The surface this nanobody covered was a patch of helices and loops on a site-specific integrase from Pseudomonadota, where leucines, a proline and aromatic rings lay among charged and polar side chains.

Here is the target: MGSVDQYLKAAERENTLLSYASAVRHFEEEWKGLLPASSDAVARYLADYAATLSGSTLRHRLAALSRWHVDQGFTDPTKSPTIRQLLKGIRSVHNAPEKKARPLELDVLERVDAW

And here is the starting nanobody, our first lead: QVQLVESGGGMVQPGGSLRLSCAASGFTFSKYQMPWVRRAPGKGPEWVSTIRTKGGRTDYADSVKGRFTISRDNAKNTLYLQMNSLKPEDTALYYCARFEPSGLFGGRRHWGQGTQVTVSS

Modelled complex:
């Protein structure tokens, strides 16, 4: 269980780091966010993408920002009550049924707490 | 090679002011957001403020908002922190830093040696 498990864990760690690095780069380079970030900045970032990104993608971006701050010893800006309330609001607004023009295909009752 | 050299620290009474400087060399200073970070005795690093590459946009920790002002002069490769209304809890070693914002986690961080600010009560 030792050497195979060691190499599999190394591959998983590298993939996770690359994915987190990409998410942090999006925050800083595409959204022009400042790092280290305030909770207020993280909240604005999520709100700006709430209509176009899935809940799981938003959570992944939060995890990347969280990891970046915590790894460096900073207070985690993603663990504020404001961020928790914002995520609830985003789920409420963007997990609503799509258009009335397609009522037969709407997943109106399939809201899932995937957080 | 990357070098960051802080200066301008010292002892000051509560309510006083200091202006810190960070001289940067060995990289294209104007392409990096630059934070100030401080470390008080027995505590880990605390973020103080960050400024965008061209200036203009800034952000501050709640503990220093309204009292500290970050600025930069890209022609002189220098980062500044104006500290007003200093309090004993501002006593710390102050660093400028260059983080790898889009690199892999665990990437290199570049710190200066720090400049000591002591606010005596």
């Amino acid at each position: 269980m030792g050497s195979v498990d060691q190499y599999l864990k190394a591959a998983e760690r590298e993939n996770t780091l690359l994915s987190y690095a990409s998410a942090v780069r999006h925050f800083e380079e595409e959204w022009k966010g400042l790092l280290p970030a305030s909770s207020d900045a993280v909240a604005r970032y999520l709100a700006d993408y709430a209509a176009t990104l899935s809940g799981s993608t938003l959570r992944h971006r939060l995890a990347a920002l969280s990891r970046w701050h915590v790894d460096q010893g900073f207070t985690d800006p993603t663990k504020s009550p404001t961020i928790r309330q914002l995520l609830k609001g985003i789920r409420s607004v963007h997990n609503a049924p799509e258009k009335k023009a397609r009522p037969l295909e709407l997943d109106v009752l399939e809201r899932v707490d995937a957080w | 090679q990357v070098q960051l050299v802080e200066s301008g620290g010292g002892m000051v009474q509560p309510g006083g002011s200091l202006r810190l400087s960070c001289a940067a060399s060995g990289f294209t200073f104007s392409k990096y957001q630059m934070p100030w970070v401080r470390r008080a005795p027995g505590k880990g690093p605390e973020w103080v403020s960050t400024i965008r590459t061209k200036g203009g946009r800034t952000d501050y920790a709640d503990s220093v908002k309204g009292r500290f002002t970050i600025s930069r002069d890209n022609a002189k490769n220098t980062l500044y922190l104006q500290m007003n209304s200093l309090k004993p809890e501002d006593t710390a070693l102050y660093y400028c830093a260059r983080f790898e914002p889009s690199g892999l986690f665990g990437g290199r961080r570049h710190w200066g040696q720090g400049t000591q600010v002591t606010v005596s009560s």

Every structure and binding effect I describe came from computation, and none from experiment. Numbering runs sequentially along each chain, with no antibody scheme, and all mutations were in the binder.

We began with D to T at position 59, in CDR2, where the aspartate hydrogen-bonded to the target's S38. The complex was predicted to form less readily. No reliable pose emerged, but threonine, shorter and uncharged, may have been a poorer partner for that serine.

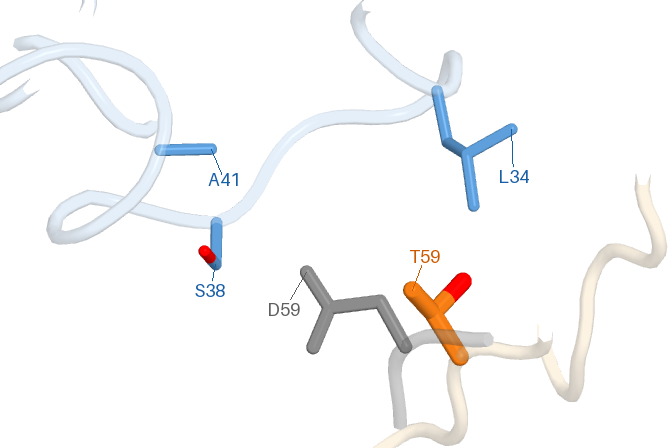
D to T at position 59, with the old side chain gray, the new one orange, and target L34, S38 and A41 blue. Only one of the repeated predictions is pictured each time, with dashes for its possible hydrogen bonds; the description keeps to bonds found in a majority of the models.

Next came Q to K at position 33, in CDR1. The glutamine hydrogen-bonded to the target's E28 and L35 backbone, and rested against L34. This variant was expected to bind less tightly than the current lead. Its placement was uncertain. Lysine might seem a natural partner for glutamate, but it cannot both donate and accept hydrogen bonds as an amide does, which may have mattered.

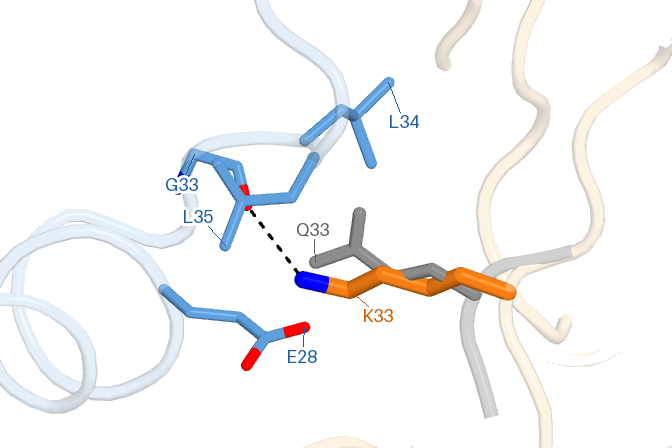
Q to K at position 33, with target E28, G33, L34 and L35.

T to E at position 50 replaced a CDR2 threonine lying against the target's L34. The mutant was predicted to bind far less avidly. There was no trustworthy pose, though a longer, charged side chain plausibly fitted badly beside a leucine.

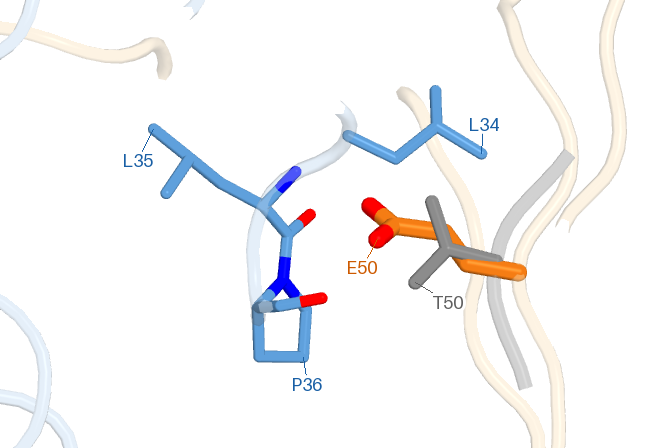
T to E at position 50, with target L34, L35 and P36.

In CDR3, F to I at position 99 removed a ring that touched the target's P36, W68, Q72 and F74. What we saw in the prediction was roughly steady binding, and the lead stayed. Isoleucine kept W68 and F74, while the binder's F105 lost the target's V24. Nonpolar contact with those two aromatics apparently sufficed.

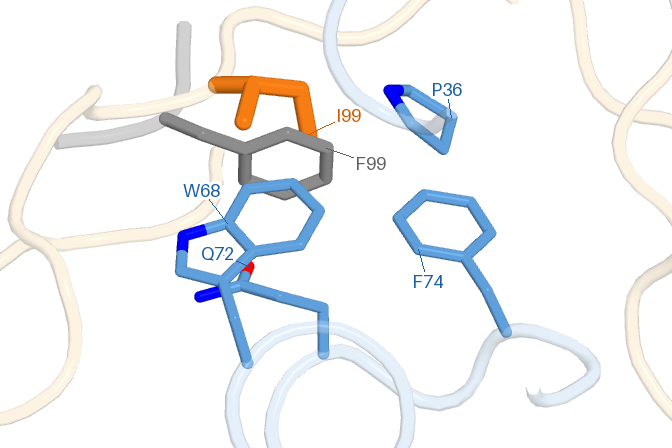
F to I at position 99, with target P36, W68, Q72 and F74.

I to F at position 51 changed a CDR2 residue that only grazed the target's L34. This was a worse binder in the calculation, with no dependable pose. So slight a contact explains little, and perhaps the ring disturbed the nanobody's own packing.

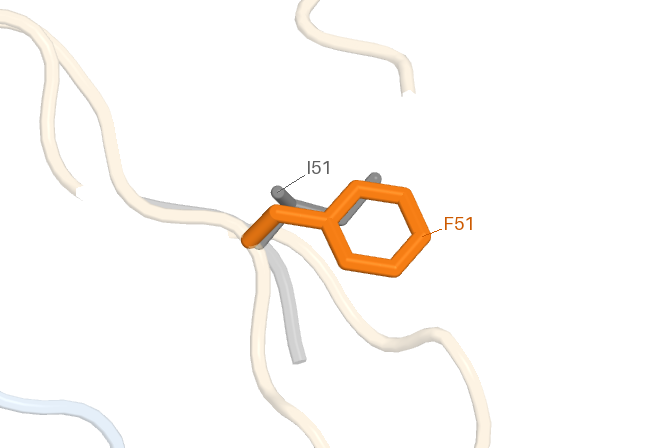
I to F at position 51, with the variant laid onto the earlier pose.

Then came F to Y at position 99, adding a hydroxyl to the ring that sat against the target's P36, W68, Q72 and F74. With tyrosine in place, the nanobody plausibly bound worse, by the prediction. Its contacts were unresolved, but I suspect this largely nonpolar spot had little room for an extra polar group.

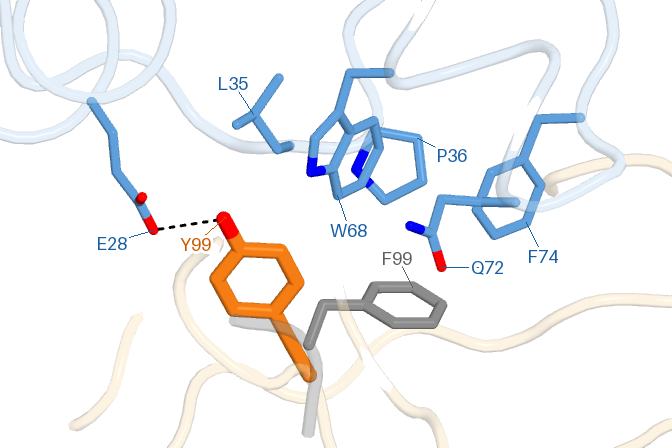
F to Y at position 99, with target residues including P36, W68 and F74.

Q to Y at position 33 put a ring where the amide had bonded to the target's E28 and L35 backbone. The complex was expected to form less readily. It could not be modelled with confidence, and tyrosine was probably the wrong shape to reproduce those bonds.

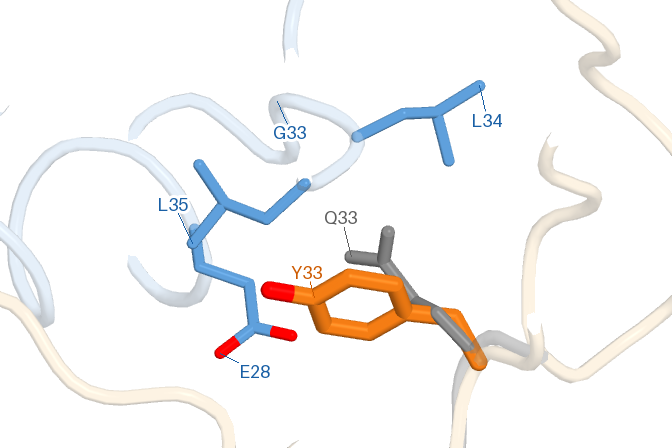
Q to Y at position 33, laid onto the earlier pose, with target E28, G33, L34 and L35.

What about T to H at position 50, again replacing the threonine against the target's L34? This variant was predicted to bind far less tightly, and found no convincing pose. Taken with glutamate, it suggested that larger polar side chains did not fit here.

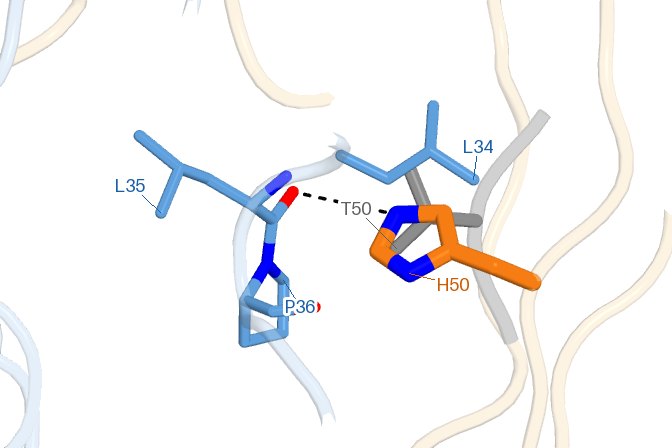
T to H at position 50, with target L34, L35 and P36.

Q to I at position 33 swapped the glutamine, which met the target's E28, L34 and L35, for a branched hydrocarbon. The mutant was computed to bind far less avidly. Its position on the target was unclear, but isoleucine's side chain makes no hydrogen bonds, a likely cause.

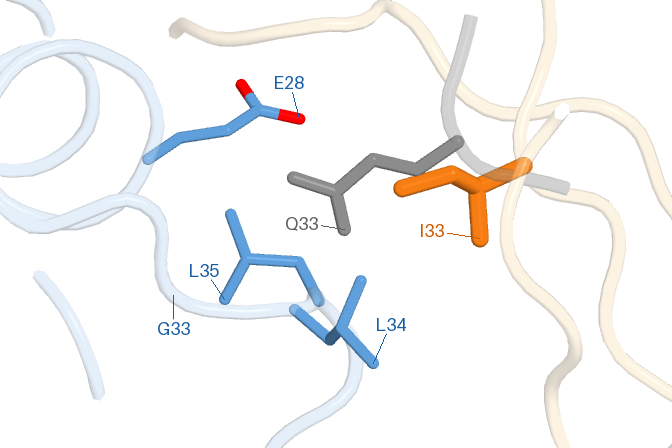
Q to I at position 33, with target E28, G33, L34 and L35.

With I to P at position 51, we returned to the isoleucine that just brushed the target's L34. What we saw was looser predicted binding. No firm pose offered an explanation, although proline may have distorted the backbone supporting CDR2.

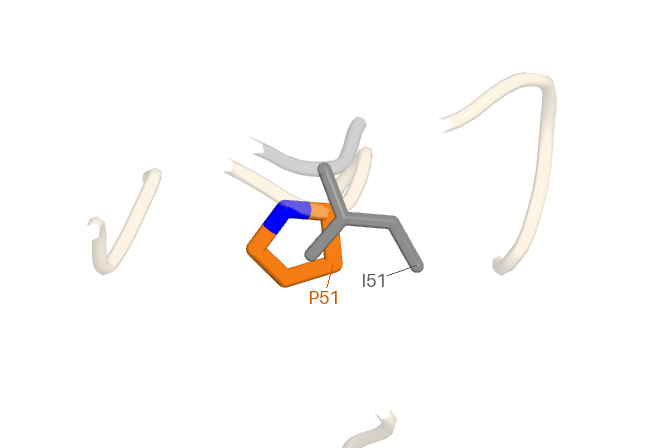
I to P at position 51, with no target residue near enough to draw.

R to D at position 109 reversed the charge of a CDR3 residue that leaned on the target's Q72. This variant was a better binder in the model and became the current lead. Aspartate hydrogen-bonded to Q72, so the gain probably came from offering that amide a well-placed acceptor.

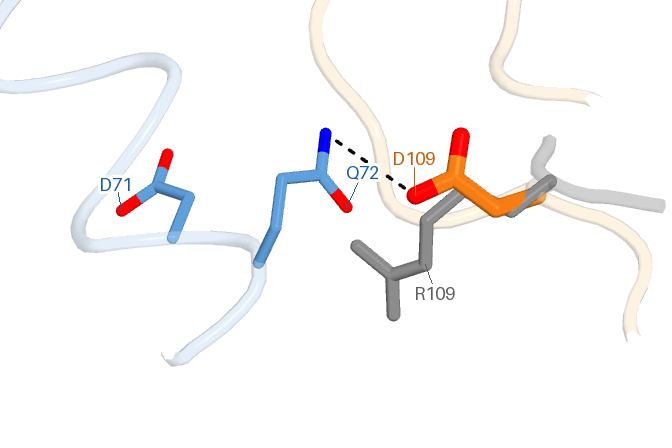
R to D at position 109, with target D71 and Q72.

On that background came Q to H at position 33. Here the glutamine bonded to the target's E28 and the backbone of its G33 and L35, and touched L34. With histidine in place, the prediction was for worse binding. The ring touched E28 and L34 but made none of those bonds, the likeliest reason. Elsewhere, binder W47 gained target A37, while binder F99 lost target Q72 and binder F105 lost target Y20 and V24.

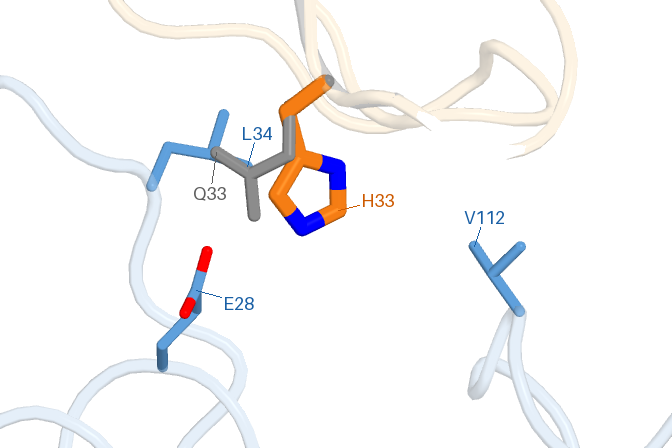
Q to H at position 33, the old binder laid onto the new pose, with target E28, L34 and V112.

R to S at position 52 shortened a CDR2 arginine that lay against the target's L34 and K32, close to the lysine's like charge. The complex was predicted to form more readily, and S52 joined D109 in the lead. Serine hardly reached L34. The binder's W47, R57 and L104 picked up the target's A37, L34 and A21 respectively, while its F105 let go of target Y20, V24 and W68. I infer that a small polar residue eased the repulsion and left its neighbours room to settle.

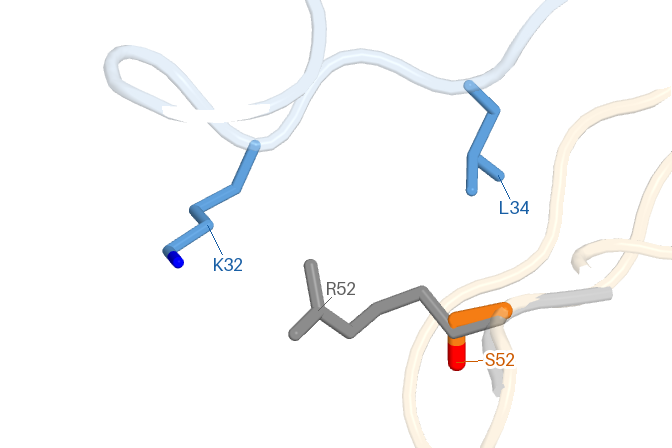
R to S at position 52, with target K32 and L34.

S to I at position 52 then replaced that serine, with its faint touch on the target's L34. The variant was expected to bind far less tightly than the current lead. Isoleucine did nestle against L34, so the contacts did not explain the drop. Apparently losing the charge was not enough, and small size or polarity mattered too.

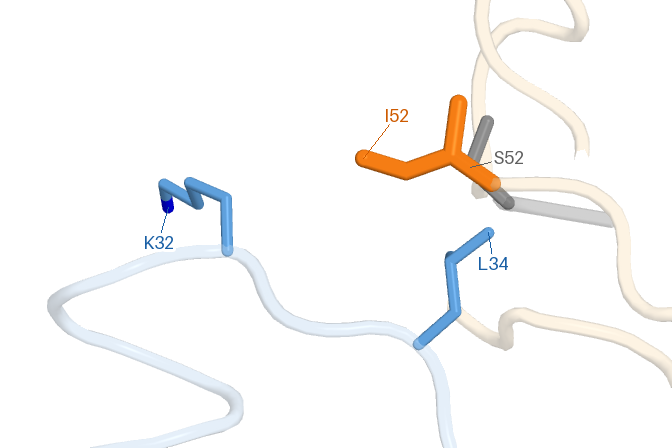
S to I at position 52, with target K32 and L34.

G to V at position 103 altered a CDR3 glycine with no consistent target contact. The mutant was predicted to bind more avidly, and the mutation was carried forward. Valine made no lasting contact either, so the interface gave no explanation. It may have restrained a flexible loop.

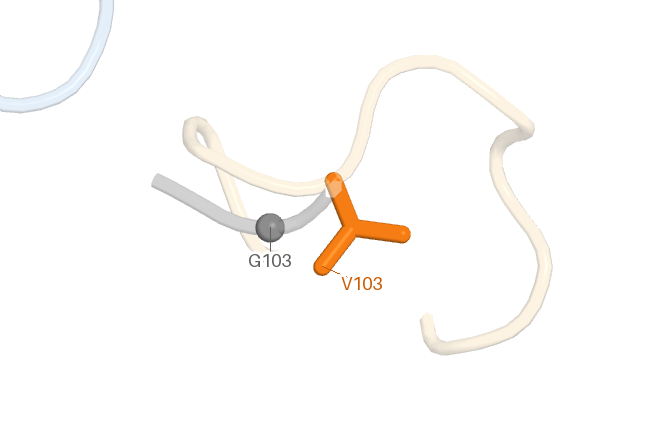
G to V at position 103, with no target residue near enough to draw.

F to W at position 99 enlarged the ring that now touched the target's P36, W68 and F74. What the calculation showed was looser binding. Tryptophan kept W68 and hydrogen-bonded to the target's L35 backbone, but lost P36 and F74, and the binder's P35 also parted from P36. As with tyrosine, extra bulk and polarity seemed to spoil the fit.

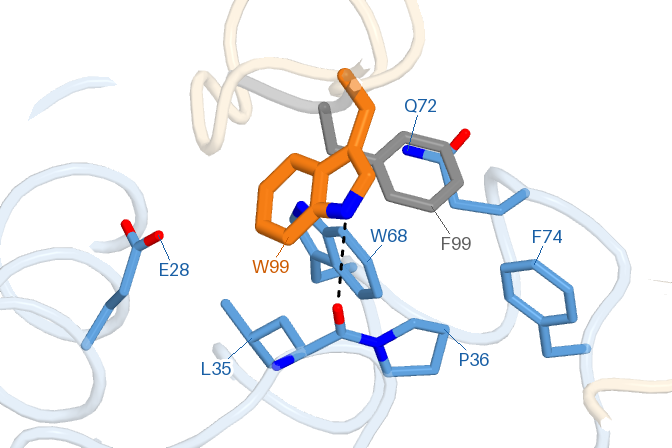
F to W at position 99, with target residues including L35, P36, W68 and F74.

The best design overall thus carried R to D at position 109, R to S at position 52 and G to V at position 103. It was predicted to bind far better than the start, with a confidently modelled interface.

Here is its sequence: QVQLVESGGGMVQPGGSLRLSCAASGFTFSKYQMPWVRRAPGKGPEWVSTISTKGGRTDYADSVKGRFTISRDNAKNTLYLQMNSLKPEDTALYYCARFEPSVLFGGRDHWGQGTQVTVSS

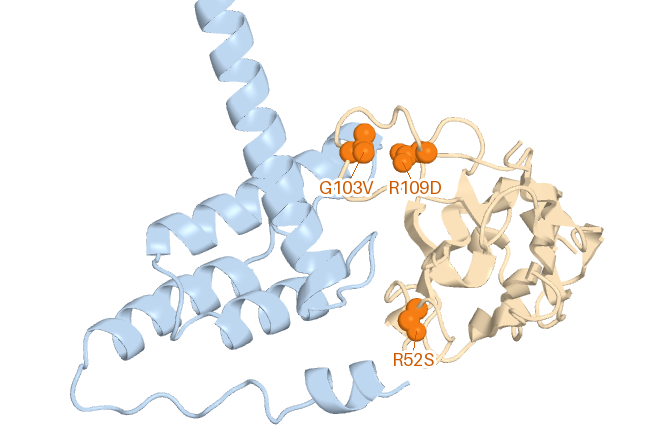
The whole final complex, with the target pale blue, the binder pale orange, and side chains that differ from the start as orange spheres.

So what did this target want? The predictions favored a nonpolar centre, with the binder's P35, V37, P45, W47 and F99 together covering the target's P36, W68 and F74. Position 99 accepted phenylalanine or isoleucine, but fared worse with larger, more polar rings. The binder's R57 also held the target's K32 backbone, and its P101, S102, L104 and F105 lay along the target's helices, though these went untested.

Around that centre, the predictions favored specific hydrogen bonds: glutamine at 33 for the backbone of target G33 and L35, aspartate at 59 for target S38, and aspartate at 109 for target Q72. Beside the target's L34 they favored small hydroxyl-bearing residues, threonine at 50 and serine at 52, and away from close contact, isoleucine at 51 and valine at 103. They argued against replacing the amide at 33, placing larger polar residues at 50, or putting either a branched hydrocarbon or a positive charge at 52, next to the target's K32.